Scientist: How does this starting nanobody sit on its target, a DUF4359 domain-containing protein from Rhodothermus?
Target: MRIGLVLLLTVAGVLYLYNPKPRAFEEYVRNRAAEHLQQELGSSAVGRAFADAGADLAAVLARKAARRDNYYLWSIYTVDPDGDDGEKDYWRFLGIGGQFFLIERPVR
Starting nanobody: QVQLVESGGGLVQPGGRLRLSCAASGFPFNRGLMQWYRQSPGTERELVAAILIVSGRTDYGDSVKGRFTISRDNAKTTVYLEMNSLKPEDTATYYCSAFQLLAQYWGRGTQVTVSS

Predicted starting complex, target first:
Amino acid sequence: MRIGLVLLLTVAGVLYLYNPKPRAFEEYVRNRAAEHLQQELGSSAVGRAFADAGADLAAVLARKAARRDNYYLWSIYTVDPDGDDGEKDYWRFLGIGGQFFLIERPVR
Amino acid sequence: QVQLVESGGGLVQPGGRLRLSCAASGFPFNRGLMQWYRQSPGTERELVAAILIVSGRTDYGDSVKGRFTISRDNAKTTVYLEMNSLKPEDTATYYCSAFQLLAQYWGRGTQVTVSS
Repeated sequence: MRIGLVLLLTVAGVLYLYNPKPRAFEEYVRNRAAEHLQQELGSSAVGRAFADAGADLAAVLARKAARRDNYYLWSIYTVDPDGDDGEKDYWRFLGIGGQFFLIERPVR
Repeated sequence: QVQLVESGGGLVQPGGRLRLSCAASGFPFNRGLMQWYRQSPGTERELVAAILIVSGRTDYGDSVKGRFTISRDNAKTTVYLEMNSLKPEDTATYYCSAFQLLAQYWGRGTQVTVSS
């Protein structure tokens, strides 16, 4: 067996084990929403409470309105908050290596 | 297309009251976090009030707490800001805003002027 084949199988094995699951996606969305709202609202007590509320809302959407397409070594998470397939108003994320990357956002 | 249309602004004397409305469309209203912001010339935009539409939970900026009330009408997909005991310091352009998932949307604003 060649060294190249062993490396390939090792990388594939790692990616398979680190293919992020729906709970990890929910926490990713919560943390990103909180970060955004904290930047928008400042550090006041109202701003912090608002950031928490908005982050919880985003996490609920990530849990209830997301569809996971599992490709074994990575996943695609699609969030369509209003469920309207006739409009391009969905969010799409690549989940790979325990991380998430925004790959498509609503044009609006 | 997300649309937020404010109305109800105007000129009022100190101690007066006004009710602002924000008609929302183009997104699932029941999953929105709706806010009112205000901005005076030469200052940064300031959060006034926020409401989580699904639960009705509200929060307010310190300068308006006890004087302003945010509320919703789900049937009309509209959010209100009831402003009481108005002061000259409340003079600003008031903006309706919506936050959904990771994006913030803004209305055009409505002017509120509190002056003798």

Colleague: Every structure and outcome here is computed, not measured. Numbering runs sequentially along each chain, without an antibody scheme, and swaps always refer to the binder.

In CDR3, Leu101 and Leu102 nestle between the target's helical residues Val29, Arg32, Ala33 and Leu61 and its strand residues Val79, Trp91 and Phe93. The binder's Leu33, Leu47 and Ala50 gather around target Phe50.

Scientist: What happens with Asp59 to Ile in CDR2, plus Leu101 to Tyr and Leu102 to Lys?

Colleague: Predicted affinity decreases sharply, and no reliable pose emerges. Asp59 only grazes the target, but both leucines occupy a largely hydrophobic site, where burying a hydroxyl or a charge could be costly.

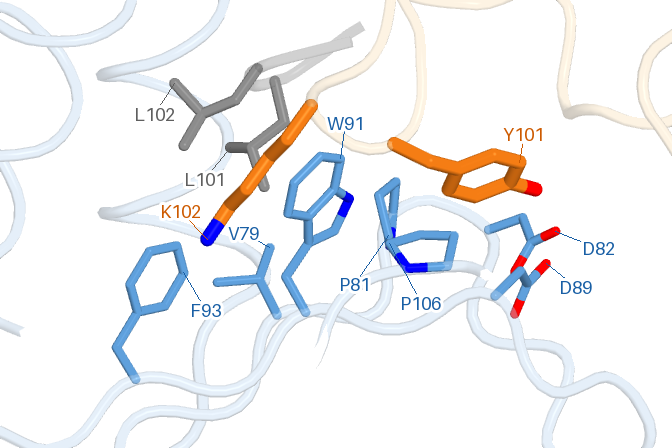
Leu101 to Tyr and Leu102 to Lys, overlaid on the earlier pose near target Val79, Trp91 and Phe93, with old side chains gray, new ones orange and target residues blue. Dashes in these pictures mark polar contacts in a single prediction; only those that persist from model to model count as bonds in the text.

Scientist: And Gln100 to Trp, Leu101 to Tyr and Gln104 to Asn, all in CDR3?

Colleague: Again there is a large decrease in predicted affinity, with no trustworthy placement. Tyr101 recurs, but a bulky tryptophan where Gln100 meets target Pro81 could also be responsible.

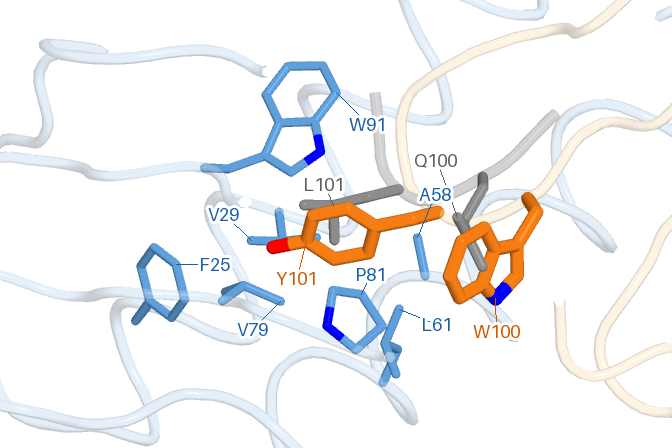
Leu101 to Tyr and Gln100 to Trp near target Val29, Leu61, Pro81 and Trp91.

Scientist: What about Pro28 to Asn in CDR1, Leu52 to Phe in CDR2 and Leu102 to Phe?

Colleague: Predicted affinity decreases steeply, leaving the pose uncertain. The swaps alter residues that touch target Pro81, Leu57 and Trp91, respectively, so the cause could lie in any of those areas.

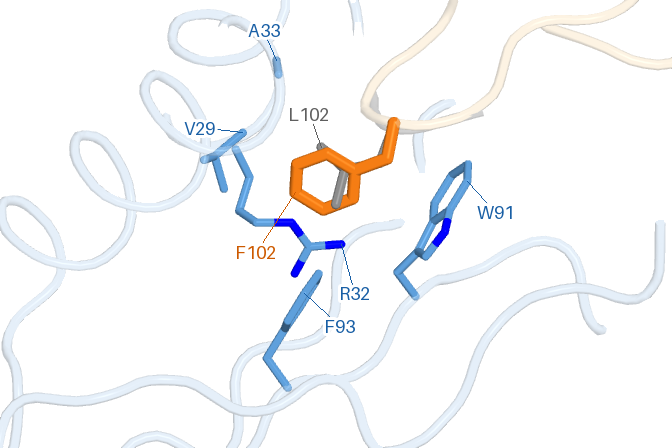
Leu102 to Phe among target Arg32, Ala33, Trp91 and Phe93.

Scientist: Suppose we combine Leu33 to Asp in CDR1 with Leu101 to Phe?

Colleague: That decreases predicted affinity greatly, without a dependable pose. Leu33 rests on target Phe50, a poor partner for a carboxylate, though this pairing cannot separate the two swaps.

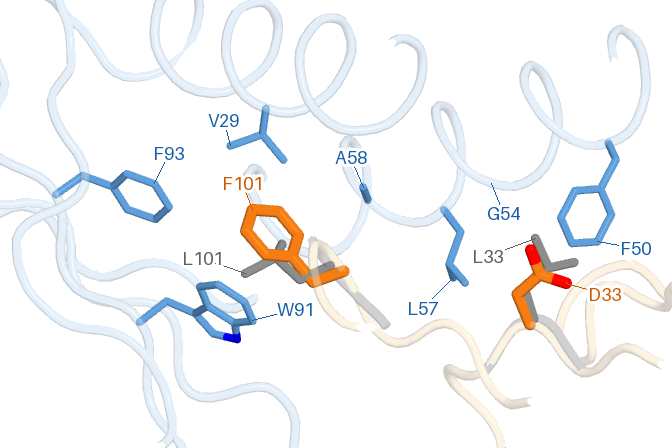
Leu101 to Phe and Leu33 to Asp, overlaid on the earlier pose near target Val29, Phe50 and Trp91.

Scientist: How about Leu33 to Val with Leu102 to Phe?

Colleague: Predicted affinity decreases heavily, and the binder finds no convincing position. Both swaps stay hydrophobic, so shape may matter: valine has less reach, and phenylalanine needs more room.

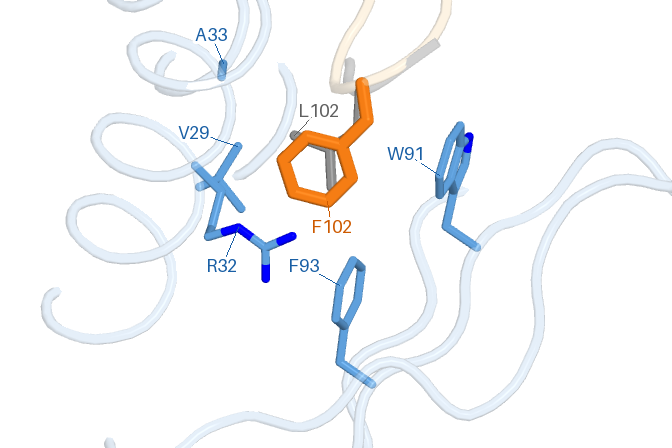
Leu102 to Phe beside target Val29, Arg32, Trp91 and Phe93.

Scientist: What of Leu52 to Val and Thr58 to Val in CDR2, with Leu101 to Phe?

Colleague: Predicted affinity increases greatly, and all three swaps enter the baseline, the best design so far. Phe101 keeps the leucine's contacts and adds target Ala58 and Phe93, suggesting that it fills the pocket more fully. Position 52 moves from target Leu57 to Phe50, which Val58 also brushes. Binder Tyr37 gains a hydrogen bond to the target's Glu40 backbone. The credit belongs to the combination.

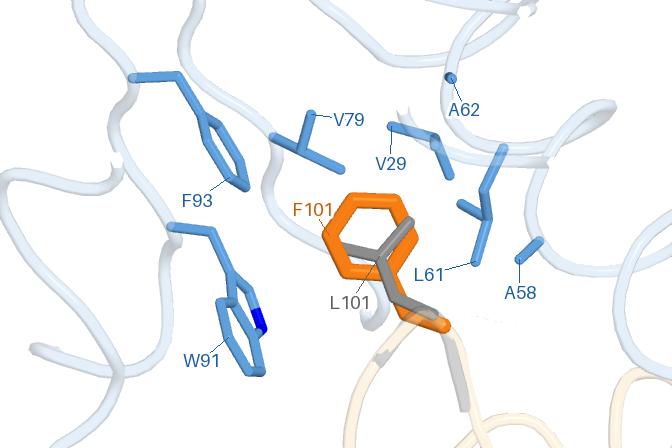
Leu101 to Phe among target Val29, Ala58, Leu61, Trp91 and Phe93.

Scientist: From there, Leu33 to Phe, with Phe99 to Met and Tyr105 to Thr in CDR3?

Colleague: Predicted affinity decreases. Phe33 reaches target Ala53 and Gly54 but leaves Leu37, Met99 loses target His36, and Thr105 lets go of target Arg108. Binder Tyr37's hydrogen bond also disappears. Those losses seem to outweigh a new hydrogen bond from binder Gln100 to target Asp82.

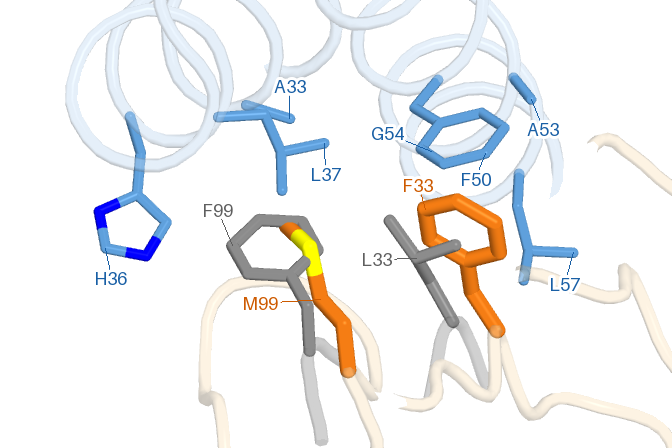
Leu33 to Phe and Phe99 to Met near target His36, Leu37, Phe50 and Gly54.

Scientist: And Leu102 to Phe with Tyr105 to Phe?

Colleague: This brings a large decrease in predicted affinity. Phe102 adds target Val29, but Phe105 only skims target Arg108, and binder Leu33, Gln35 and Tyr37 lose contacts with target Phe50, Leu41 and Glu40. Perhaps the ring at 102 fits only at the expense of packing elsewhere.

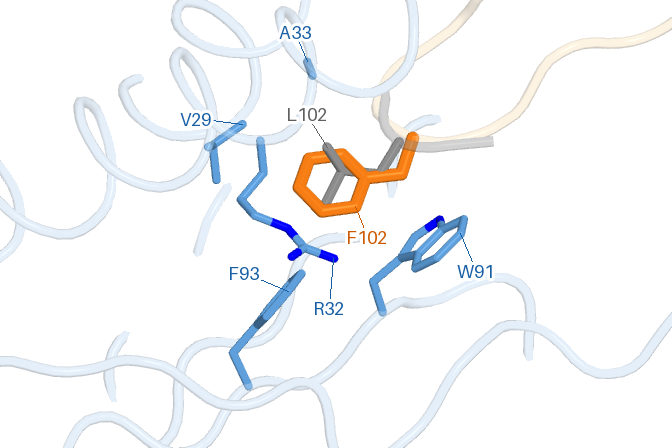
Leu102 to Phe against target Val29, Arg32, Ala33, Trp91 and Phe93.

Scientist: What about Gly32 to Lys in CDR1 and Leu102 to Val?

Colleague: The pair decreases predicted affinity. Lys32, like glycine, hardly meets target Leu57. Val102 retains target Arg32 and Trp91 but loses Ala33 and Phe93, so it is probably too short.

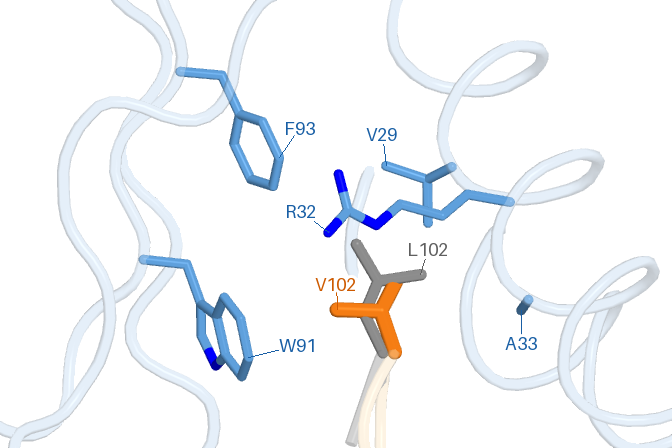
Leu102 to Val near target Arg32, Ala33, Trp91 and Phe93.

Scientist: How do Arg31 to Tyr in CDR1 and Gln100 to Asn fare?

Colleague: Predicted affinity increases, and both join the baseline. Arg31 touches target Leu61, while Tyr31 covers Val60 too, plausibly because an uncharged ring suits that nonpolar helix face. Asn100 remains marginal. Binder Phe101 trades target Ala58 for Ala62, and the gain comes despite losing binder Tyr37's backbone hydrogen bond.

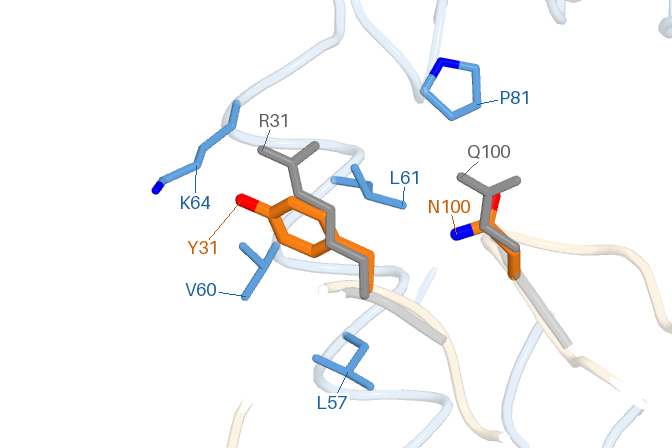
Arg31 to Tyr and Gln100 to Asn near target Val60, Leu61 and Pro81.

Scientist: Then Tyr31 to Met with Leu102 to Phe?

Colleague: Predicted affinity decreases sharply. Met31 keeps target Val60 and Leu61, while Phe102 loses target Ala33. That small difference hardly explains the drop, but Phe102 has now accompanied large decreases in several settings.

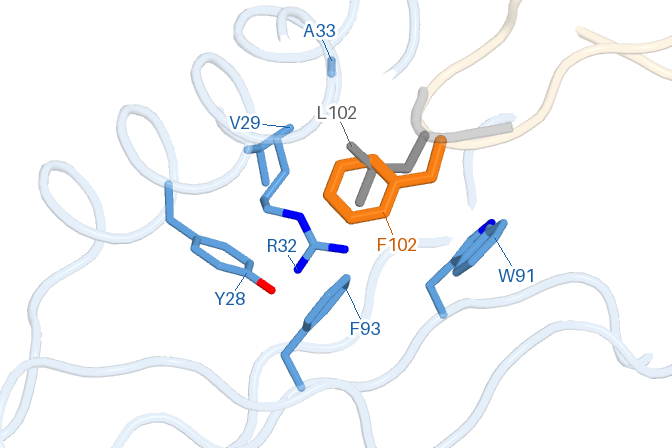
Leu102 to Phe near target Val29, Arg32, Ala33 and Trp91.

Scientist: What if we take Tyr31 to Trp, Phe99 to Tyr and Leu102 to Tyr?

Colleague: The decrease in predicted affinity is large. Trp31 extends to target Leu57 and Lys64, and Tyr99 keeps the same partners. Tyr102 hydrogen-bonds to target Arg32 and touches the target's own Leu102, but leaves Val29 and Ala33. The polar contact may be poor compensation for that packing.

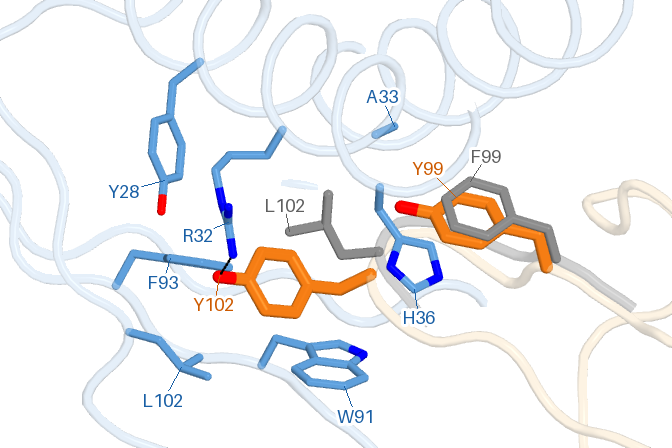
Leu102 to Tyr and Phe99 to Tyr near target Arg32, Ala33, His36 and Trp91.

Scientist: And Ile51 to Phe in CDR2, with Phe101 to Leu?

Colleague: Here predicted affinity decreases. Position 51 only grazes target Phe50 either way, while Leu101 gives up target Val29, Ala62, Pro81 and Phe93. That supports the idea that this pocket prefers phenylalanine.

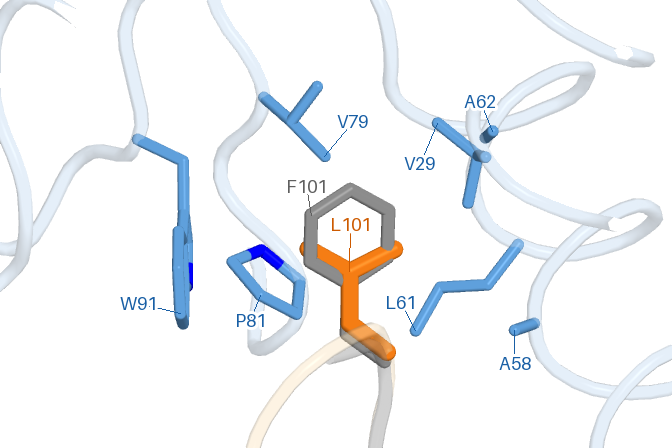
Phe101 to Leu among target Val29, Leu61, Ala62, Pro81 and Trp91.

Scientist: What do Gly32 to Ala and, in CDR2, Ala50 to Thr do?

Colleague: They increase predicted affinity and are carried into the baseline. Their own partners are unchanged: Ala32 brushes target Leu57, and Thr50 lies against target Phe50. However, binder Leu33 now reaches target Gly54, and binder Val54 meets target Leu57. These modest additions may settle the loops against the helix.

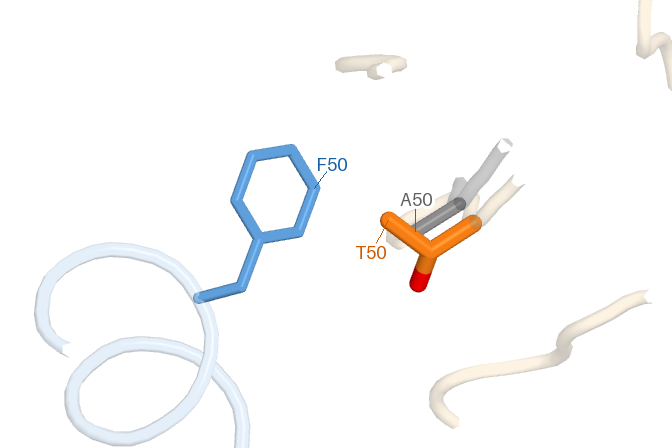
Ala50 to Thr beside target Phe50.

Scientist: How about Pro28 to Asn and Tyr31 to Pro?

Colleague: Predicted affinity decreases steeply, and the pose shifts. Pro28 lies against target Leu61, Pro81 and Asp82, whereas Asn28 only brushes Asp82. Pro31 loses Val60 and Leu61. The binder's Tyr37 hydrogen bond and Arg45 salt bridge to target Glu40 go too, suggesting that CDR1 helps orient the whole nanobody.

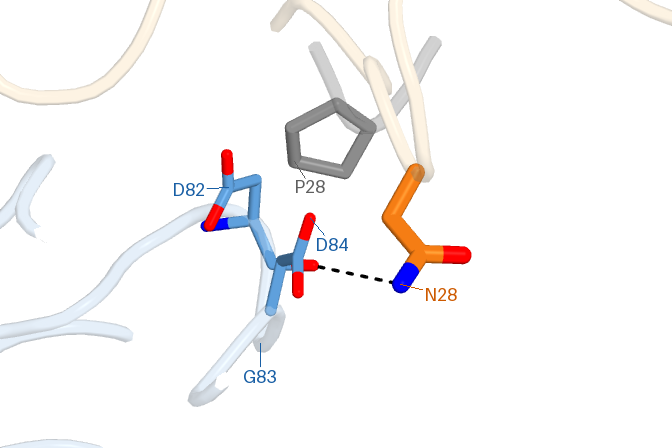
Pro28 to Asn near target Asp82, Gly83 and Asp84, with the old binder overlaid on the new pose.

Scientist: And Tyr31 to Phe with Asp59 to Asn?

Colleague: Predicted affinity is essentially unchanged, so the baseline stays. Phe31 still covers target Val60 and Leu61, and Asn59 keeps target Val46 and Phe50. Neither the hydroxyl nor the charge appears essential.

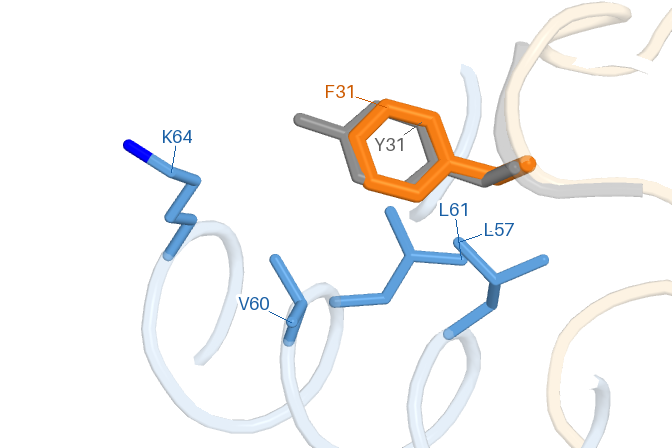
Tyr31 to Phe beside target Val60 and Leu61.

Scientist: What about Tyr31 to Glu with Asp59 to Tyr?

Colleague: Together they decrease predicted affinity greatly. Glu31 forms a salt bridge with target Lys64 but loses Val60, and Tyr59 loses target Val46. Binder Pro28, Leu33 and Val54 also shed contacts along the helix. A surface salt bridge competes with water and probably cannot replace that packing.

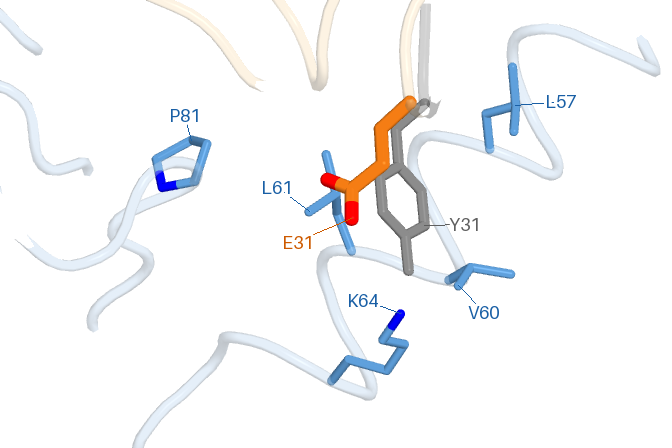
Tyr31 to Glu near target Val60, Leu61 and Lys64.

Scientist: Suppose we make Val52 to Gln, Phe101 to Leu and Leu102 to Ser?

Colleague: Predicted affinity decreases sharply, with no credible pose. Gln52 puts a polar group where valine meets target Phe50, and both CDR3 side chains shrink, probably underfilling the site around target Trp91.

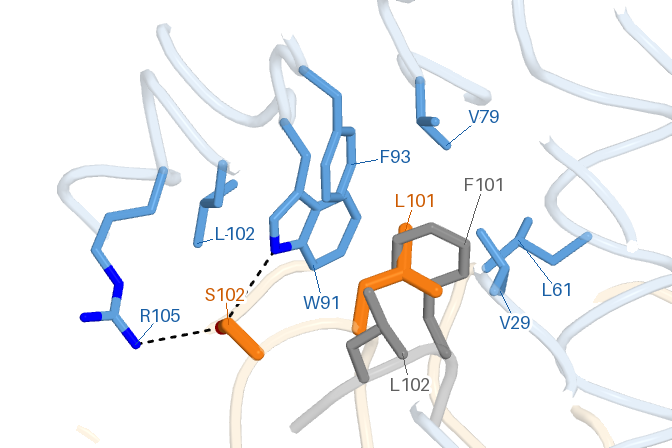
Phe101 to Leu and Leu102 to Ser near target Val29, Leu61, Trp91 and Phe93.

Scientist: And Leu33 to Phe, Asn100 to Thr and Leu102 to Ala?

Colleague: A large decrease in predicted affinity follows, and the placement is unreliable. Asn100 has little contact to lose, but alanine likely cannot span leucine's site, and Phe33 may fit poorly beside target Phe50 and Gly54.

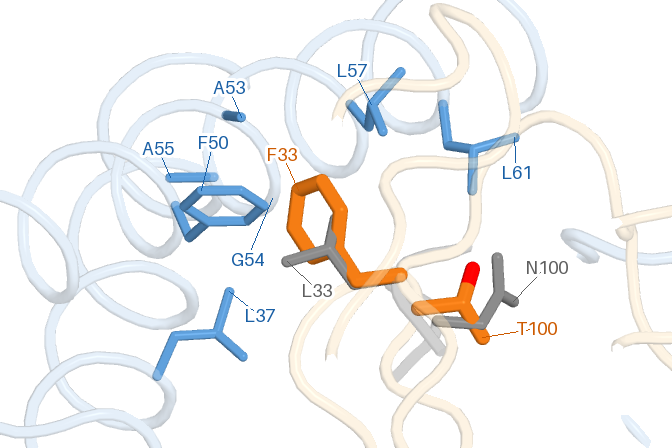
Leu33 to Phe and Asn100 to Thr, overlaid on the earlier pose near target Phe50, Gly54 and Leu61.

Scientist: Which design is best overall?

Colleague: The baseline carrying Arg31 to Tyr, Gly32 to Ala, Ala50 to Thr, Leu52 to Val, Thr58 to Val, Gln100 to Asn and Leu101 to Phe. Its predicted affinity is far above the start's, and its interface is modelled with confidence.
Final nanobody: QVQLVESGGGLVQPGGRLRLSCAASGFPFNYALMQWYRQSPGTERELVATIVIVSGRVDYGDSVKGRFTISRDNAKTTVYLEMNSLKPEDTATYYCSAFNFLAQYWGRGTQVTVSS

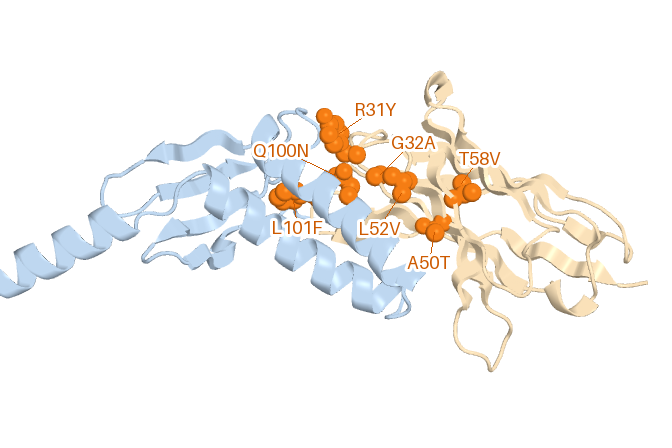
The final complex, with the target pale blue, the binder pale orange and side chains that differ from the start as orange spheres.

Scientist: So what does this target want from a binder?

Colleague: The predictions favor well-fitted hydrophobic packing. In CDR3, that means Phe101 in the pocket lined by target Val29, Leu61, Val79, Trp91 and Phe93, Leu102 beside it, and Phe99 against target Ala33, His36 and Leu37.

In CDR1, they favor Pro28 near target Pro81, alanine at 32, and tyrosine or phenylalanine at 31 over target Val60 and Leu61. Target Phe50 suits compact neighbors, the binder's Leu33, Thr50 and Val52. Polar contacts complete the interface, with binder Tyr37 and Arg45 at target Glu40, and binder Gln104 at target His36.

The predictions discourage replacing binder Leu33 or Leu102, shrinking Phe101, or trading nonpolar packing for a hydrogen bond or salt bridge. Since the swaps always come in groups, each single-position preference remains an inference.